Side-chain changes in a minibinder against beta-phosphoglucomutase

The target is beta-phosphoglucomutase from Bacteroidota: MSLKACIYDLDGVITDTAKYHYHSWKWVGSQLDYTLTEKQNMKLKGVGRKESLDKILKWSGARISEAEKQNLLVQKNHMYLEFIDKMTPEEAFPGFREFNKLAKAQGIKVAIGSSSRNAIRIIDKLDLVLAFHAIVDGGMTENSKPEPDIFLLAAEKLQCEPSECLVIEDSQAGLTAAKKAGMKSVLYGDDKGIKGAHMQMNSWADADLEKFKSLFS

The starting binder has 89 residues: MSSKVSKEEAKEFFREMKKSSMDNRKFLKFIKKKKEKFGDVLDKELFEKIEKILDKNVDNLSVEDKFELDELKEDLFKKAFYKLQELMK

In silico complex, binder last:
């Protein structure tokens, strides 16, 4: 068995857009006379847009019509896209471009598996449009993380077996999805309370492709 | 067969789509201009759905239509992106 594919999460792995999600969801909360905390926002990580709003409504106790929910979702997305529009290529985490180029140079296929419906817009702003063999985002699958759908579709598009794929993720939902997909995984970032990864790293400067390959021997 | 669009034409489509996507009048104009050549290549029904929504009232869409339009724009952006990747290989 050999490593043939790397499947990256986008947010918290390639770039940091969690702060933009927090600002826009905090604004949504303010429209409901509710102050969304950072701790609550962490619970929205990896969660779809509609489901996130339902959680905020539950926490706030607010009751609003479906039309009002749709309006808030449109306004939240608009505000989020304004942040994304100001992103520059320097917002990709240091070392990612170098690692990804090295992996591709060794014949390893590379894909994104992101819950974000805006993944392609972010990748475009990072000047990474041509960096990946496949991009799977939140609108392409029926079930979001922690279900394996996103990663299984990515492997299918790469024409790789799940047992040949390495997932790089920063969230419990993502690592659970990788496990359900039958894939090995690396945790990017602090491992406190997050379980199930085969390896962990805190930056792309620490990424060791030969060490990753050793998981598949 | 399905590649009746050159690499250069796909790049121009993608660039023009990005420039027009935030202005409904410009986007409607873009959709109408590109529908015949790129409709069958990307997704003819998608072009028709976008055009139908925008033709209703380009300057004052309902909340429901704004929400649907956002989703359709994302779908078109993705299809254009994948087509460009295909042609660049």

The binder lays its fourth helix across the target. At one end, Val63 and Phe67 meet the target helix bearing Gln70 and Val74. In the middle, Glu74 and Lys78 pair with target Arg49 and Asp137. Farther along, Phe77 and Phe81 cover a hydrophobic patch around target Ile120. All structures and binding effects described here are computed predictions, not measurements. Each variant is compared with its parent, the best design so far, and residues belong to the binder unless assigned to the target.

We begin with Lys66 to Met, where the lysine only grazes target Val74. The variant is predicted to keep the parent's affinity. Methionine makes the same glancing contact, apparently burying little extra surface, and is not retained.

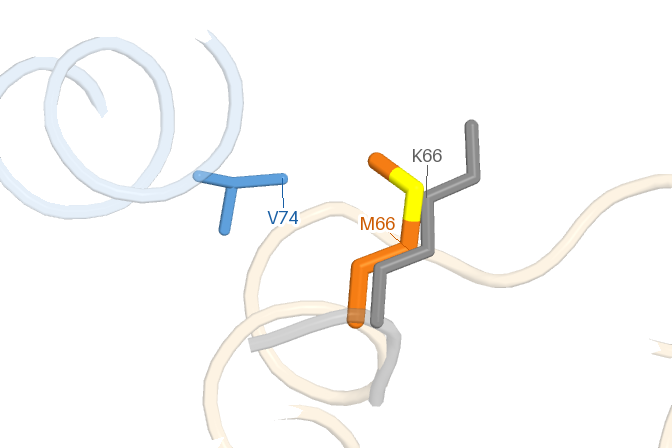
Lys66 to Met beside target Val74, with the old side chain gray, the new one orange and target residues blue. These views use one predicted model apiece and draw its polar contacts as dashes; only those that persist from model to model count as bonds in the text.

Glu64 to Arg reverses a charge that just brushes target Gln70. With this change, modelled recognition of the target continues essentially unaltered. Arginine is equally peripheral, which suggests that charge matters little here. The parent stays.

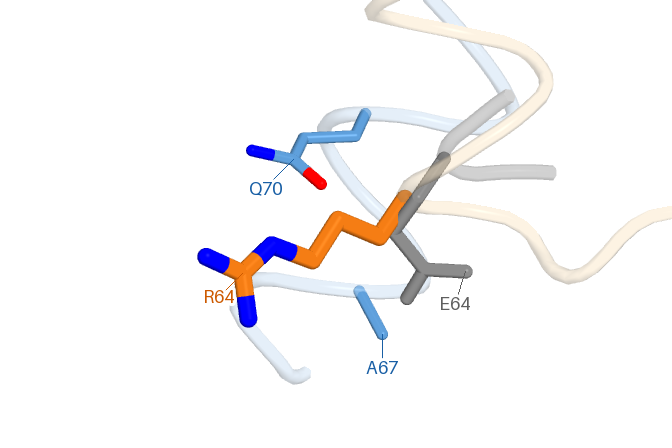
Glu64 to Arg, with target Ala67 and Gln70.

Glu74 to Leu, Asp75 to Glu and Phe81 to Leu come together. Glu74 pairs with target Arg49, Asp75 has no stable partner, and Phe81 rests on target Ile120, Val129 and Ile135. Predicted association is on par with the parent, which is kept. The binder shifts, loosening contacts at Val63 and Phe67. Leu74 hardly reaches the target, while Leu81 still covers target Ile120 and Val129, so a smaller hydrophobe seems tolerable in this combination.

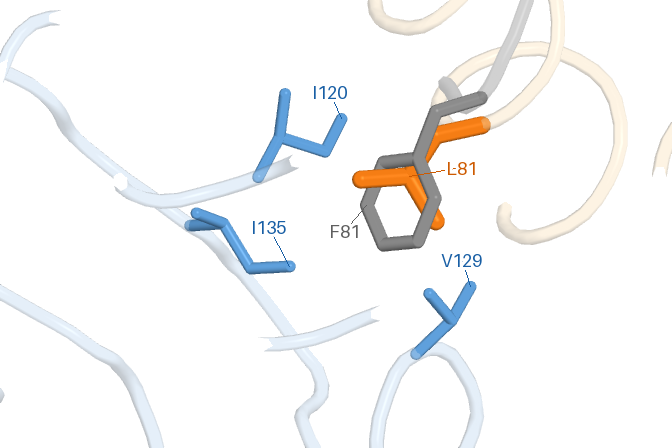
Phe81 to Leu, with target Ile120, Val129 and Ile135.

The next variant combines Lys78 to Arg, Phe81 to Asp and Gln85 to Lys. Lys78 touches target Ile120 and Asp137, Phe81 covers the hydrophobic patch, and Gln85 hydrogen-bonds to the backbone of target Phe132. These changes are expected to lower affinity and are dropped. No reliable binding arrangement emerges. Burying a carboxylate at 81 is a plausible cause, though that change is not isolated.

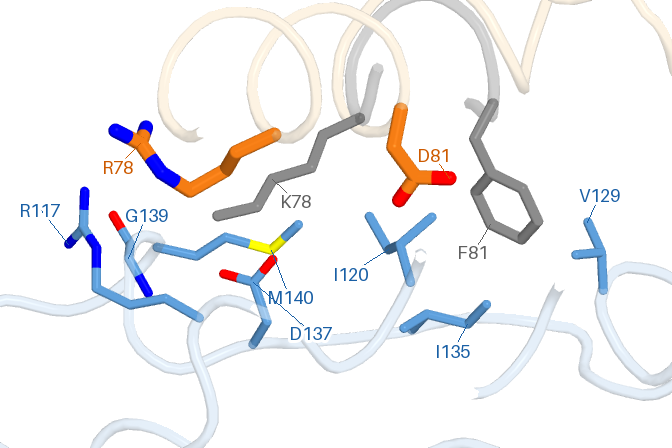
Lys78 to Arg and Phe81 to Asp, with target Ile120, Val129, Ile135 and Asp137.

Val63 to Asn, Lys78 to Tyr and Phe81 to His alter the valine against target Gln70 and Asn71, the salt bridge to target Asp137, and the ring on the patch. Together they weaken predicted binding, and the parent stays. The binder cannot be placed with confidence, so lost hydrophobic packing and charge pairing are only likely explanations.

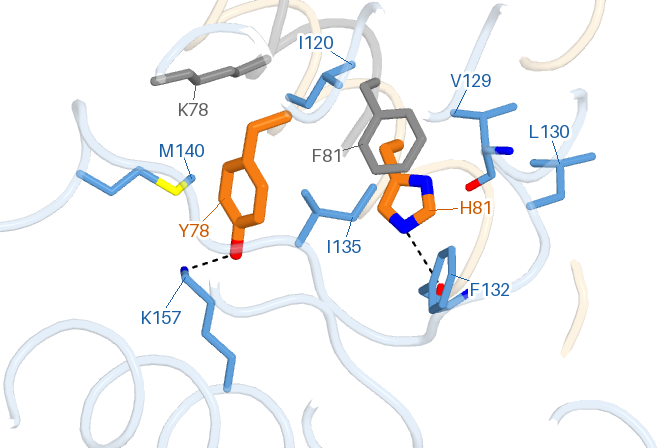
Lys78 to Tyr and Phe81 to His, with target Ile120, Val129, Ile135 and Met140.

Phe77 to Arg, Lys78 to Asn and Phe81 to Ser replace side chains that all lean on target Ile120, with Phe77 also against target Arg121. The computed interaction loses strength against the parent, and the set is discarded. The binder's position is again uncertain, probably because these polar groups cover the hydrophobic patch poorly.

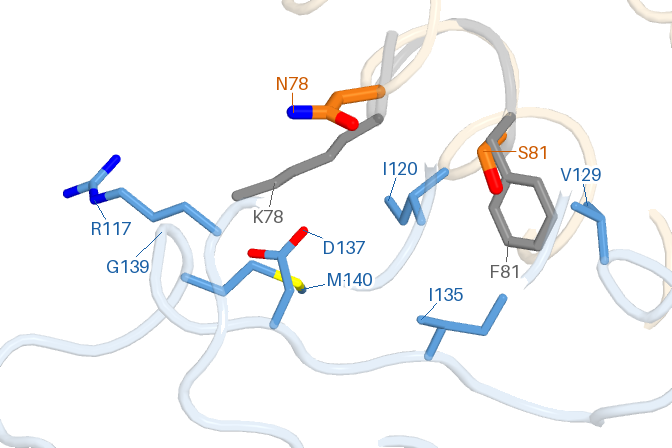
Lys78 to Asn and Phe81 to Ser, with target Ile120, Val129, Ile135 and Asp137.

Gln85 to Arg changes only the residue bonded to the backbone of target Phe132. This variant is predicted to gain a great deal of affinity and becomes the parent. Arginine keeps that bond, adds another to the backbone of target Val129, and lies against that valine. Its long chain and several donors probably suit exposed backbone carbonyls. Other contacts adjust too: Asp70 settles against target His78, and Tyr82 trades target Met140 for Ile120.

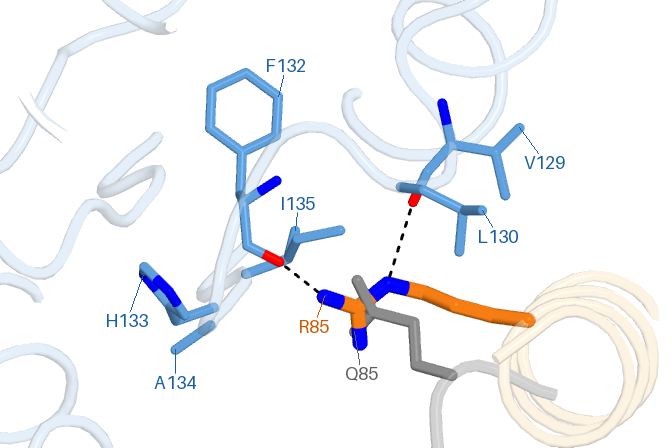
Gln85 to Arg, with target Val129, Phe132 and Ile135.

Glu71 to Leu replaces a salt-bridge partner of target Arg117. With this change, recognition is predicted to remain much the same, so the parent stays. Leucine finds no lasting contact, but Glu74 now engages target Arg49 and Arg117, which may compensate.

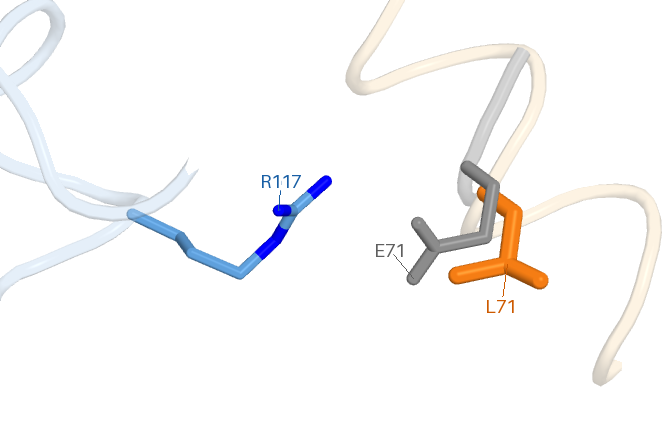
Glu71 to Leu, with target Arg117.

Lys66 to Asp and Phe67 to Ala are next combined with Glu71 to Leu. Lys66 skims target Val74, Phe67 covers target Gln70, Leu73 and Val74, and Glu71 pairs with target Arg117. Modelled association is about level with the parent, and nothing is carried forward. Ala67 retains only target Gln70 and Leu71 makes little contact, but Asp66 meets target Val74 and Glu74 bridges target Arg49 and Arg117. Those gains may offset the missing ring.

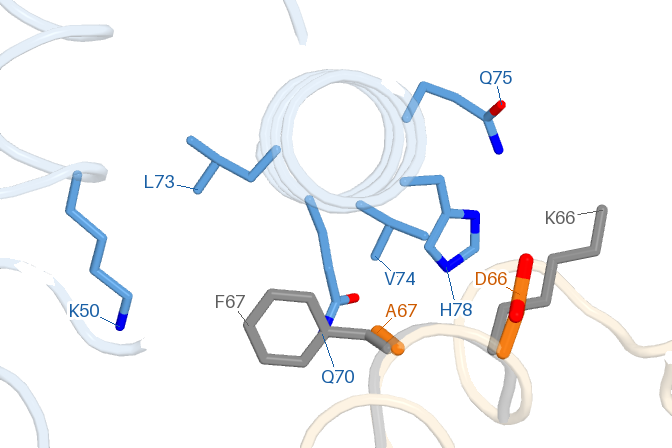
Phe67 to Ala and Lys66 to Asp, with target Gln70, Leu73 and Val74.

Phe81 to Tyr adds a hydroxyl to the ring lying on target Ile120, Val129 and Ile135. The change is expected to lower affinity sharply and is dropped. Tyrosine touches the same residues, and contacts elsewhere are both gained and lost, so they do not explain the size of the effect. The hydroxyl may be costly to strip of water in this nonpolar site.

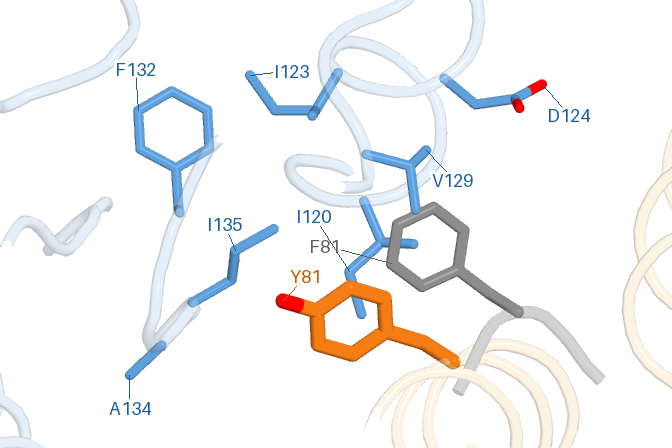
Phe81 to Tyr, with target Ile120, Ile123, Val129 and Ile135.

Phe81 to Pro replaces the same ring on the same patch. It greatly weakens predicted binding, so Phe81 stays. No dependable model of the complex results. Proline lacks the amide hydrogen a helix needs and has little reach, so it probably distorts the helix while uncovering the patch.

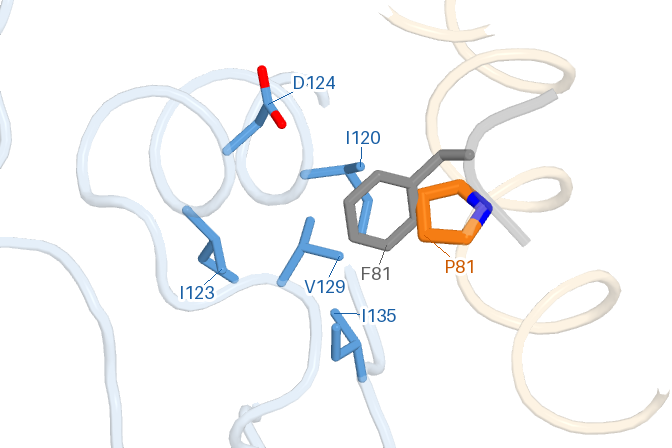
Phe81 to Pro, with target Ile120, Val129 and Ile135.

Val63 to Asn, Phe67 to His and Phe77 to Leu change the packing around target Gln70 and Val74 and the ring against target Ile120 and Arg121. The modelled interaction loses much of its strength, and the parent is kept. The binder shifts: Asn63 disengages, His67 keeps only target Val74, and Leu77 only target Ile120. Thinning both hydrophobic regions at once is the likely cost, though no single change can be blamed.

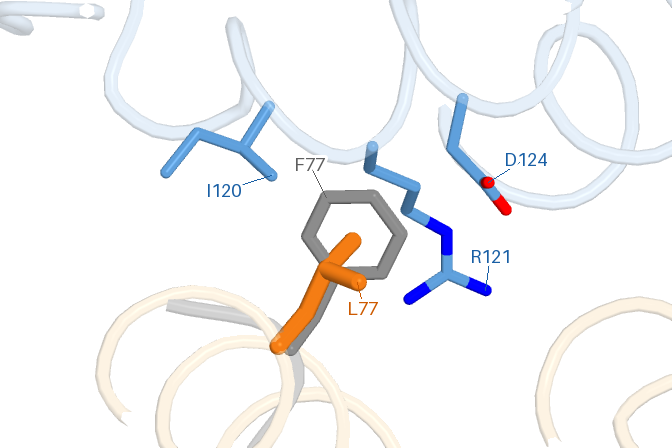
Phe77 to Leu, with the old binder overlaid on the new pose beside target Ile120, Arg121 and Asp124.

Asp70 to Leu replaces a residue that touches and hydrogen-bonds to target His78. The variant is predicted to hold roughly the parent's affinity and is not adopted. Leucine lies against target Val74 and Asn77 instead, apparently an even exchange of polar contact for packing.

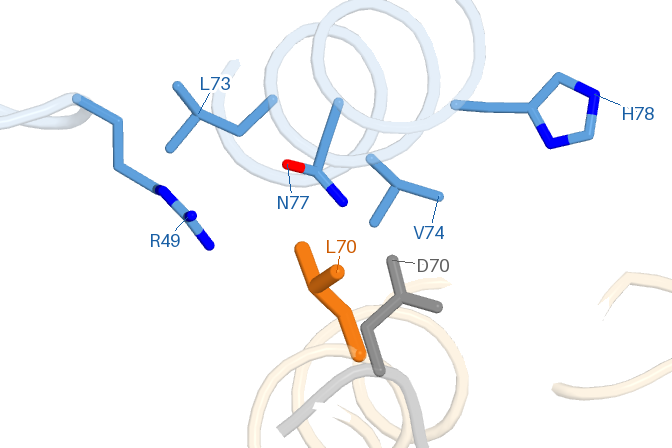
Asp70 to Leu, with target Val74, Asn77 and His78.

Asp70 to Glu, Glu74 to Phe and Arg85 to Glu alter the partners of target His78, Arg121, and the Val129 and Phe132 backbone, respectively. Should all three be made, recognition is predicted to deteriorate severely, so the parent stays. In a shifted complex, Glu70 approaches the like charge of target Asp85, and Phe74 lies against target Arg117 and Arg121. Glu85 finds target Lys157 and the Ile135 backbone but cannot donate arginine's hydrogen bonds. Both that loss and the repulsion may contribute.

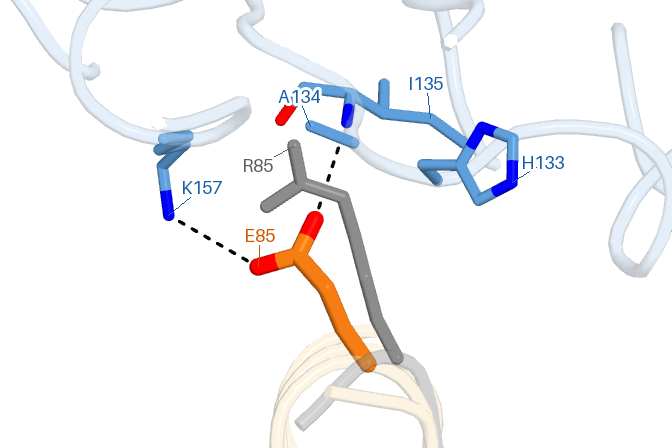
Arg85 to Glu, with the old binder overlaid on the new pose beside target Ala134, Ile135 and Lys157.

Asp70 to Met returns to the residue bonded to target His78. Computed association is favored over the parent, and this variant takes its place. Methionine contacts target Val74 and Asn77, as leucine did, but also reaches target Arg49. Both variants bring Met22 onto target His78 and pair Glu74 with target Arg49, so methionine's longer, flexible reach is the likelier distinction.

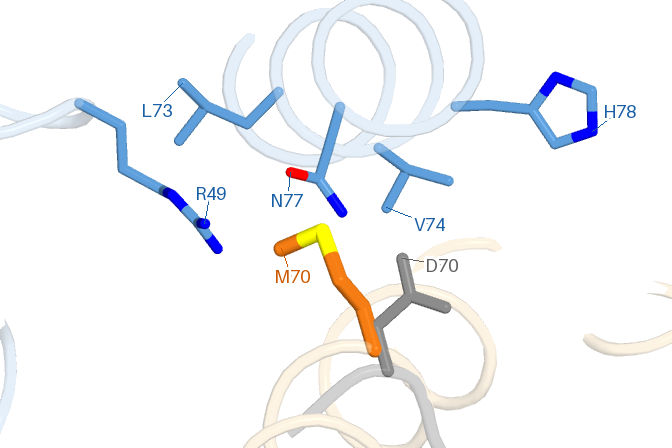
Asp70 to Met, with target Arg49, Val74, Asn77 and His78.

Glu74 to Tyr replaces a carboxylate that now bridges target Arg49 and Arg117. The change is expected to lower affinity and is not kept. Tyrosine contacts target Arg117 and Gly139 and hydrogen-bonds to target Asp137, which loses its salt bridge to Lys78. Since leucine at 74 was tolerated in an earlier combination, the ring's intrusion on that neighboring pair may matter alongside the lost charge.

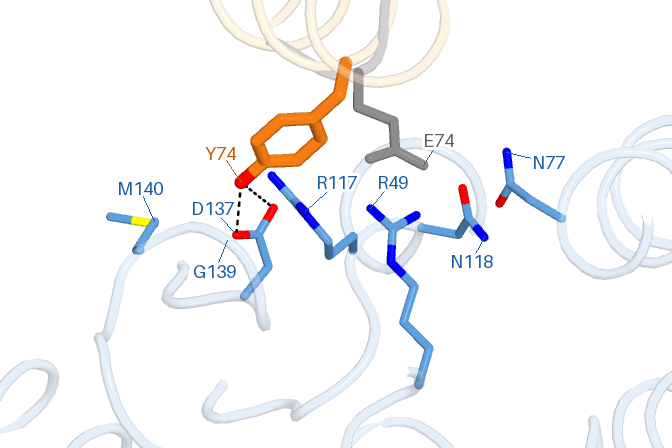
Glu74 to Tyr, with target Arg49, Arg117, Asp137 and Gly139.

Met22 to Leu, Lys78 to Arg and Tyr82 to Phe come together. Met22, in a loop, touches target His78 and Leu81; Lys78 meets target Ile120 and Asp137; and Tyr82 hydrogen-bonds to the backbone of target Ile135. The set improves predicted binding and becomes the parent. Leu22 keeps the loop's contacts. Arg78 retains the salt bridge and spreads over target Gly139 and Met140, despite the nearby positive charge of target Arg117, while Phe82 nestles against target Ile120 and Ile135. Broader packing probably helps, but the credit cannot be divided.

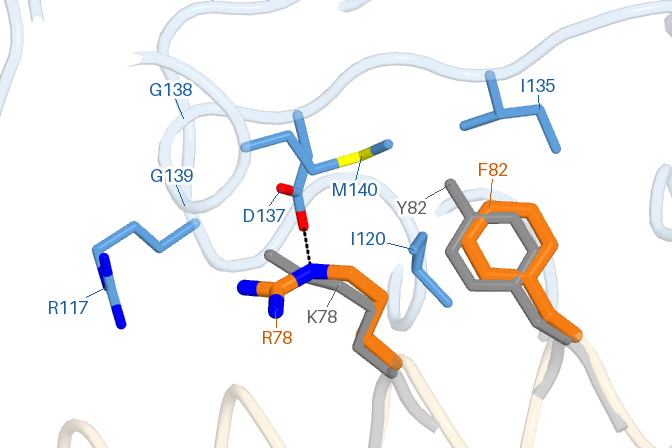
Lys78 to Arg and Tyr82 to Phe, with target Ile120, Ile135, Asp137 and Met140.

Glu71 to Arg reverses the charge of a residue resting against target Arg117. The predicted interaction keeps about the same strength, and the parent stays. Arg71 makes no persistent contact and may simply avoid the like charge by turning toward solvent.

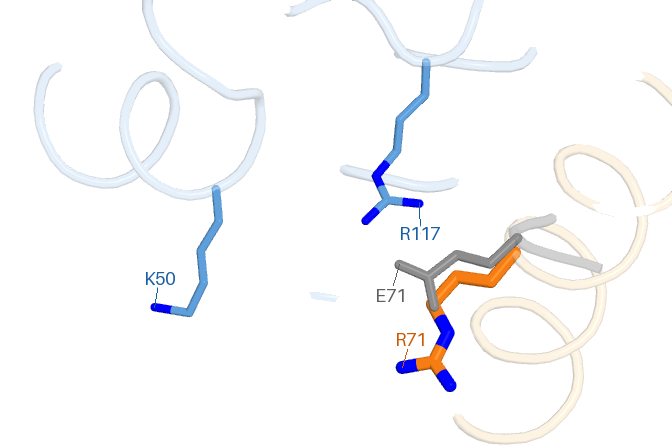
Glu71 to Arg, with target Lys50 and Arg117.

The best design therefore carries Met22 to Leu, Asp70 to Met, Lys78 to Arg, Tyr82 to Phe and Gln85 to Arg. Its interface is confidently modelled, and it is predicted to bind far better than the starting design.

Its sequence is: MSSKVSKEEAKEFFREMKKSSLDNRKFLKFIKKKKEKFGDVLDKELFEKIEKILDKNVDNLSVEDKFELMELKEDLFRKAFFKLRELMK

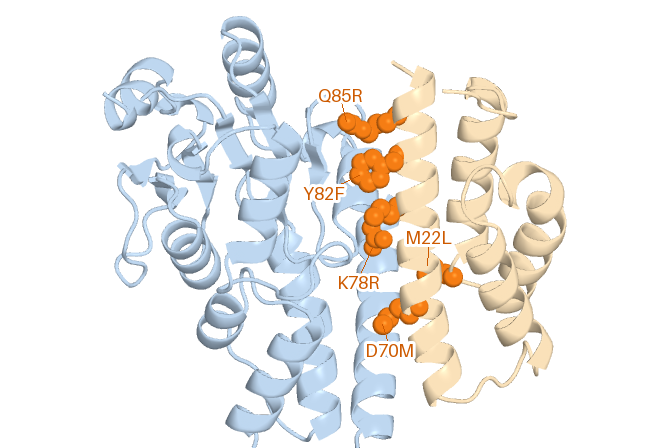
The whole final complex, with the target pale blue, the binder pale orange and the side chains that differ from the start as orange spheres.

The predictions favor a helix anchored on target Ile120, Val129 and Ile135 by nonpolar side chains, here Phe77, Phe81 and Phe82. Beside them, Arg85 donates hydrogen bonds to the target backbone and gives the clearest single gain. In the middle, they favor a long, flexible hydrophobe such as Met70, with Glu74 facing target Arg49 and Arg117 and a basic residue at 78 facing target Asp137. Leu22, Arg78 and Phe82 are supported only as a group. Val63 and Phe67 add packing, although the ring is dispensable in one combination, and positions 64, 66 and 71 tolerate the changes tried.

The predictions argue against tyrosine or proline at 81 and tyrosine at 74. Less directly, from combined changes, they also disfavor other polar residues at 81, an acid at 85, and reducing the packing at both ends of the interface at once.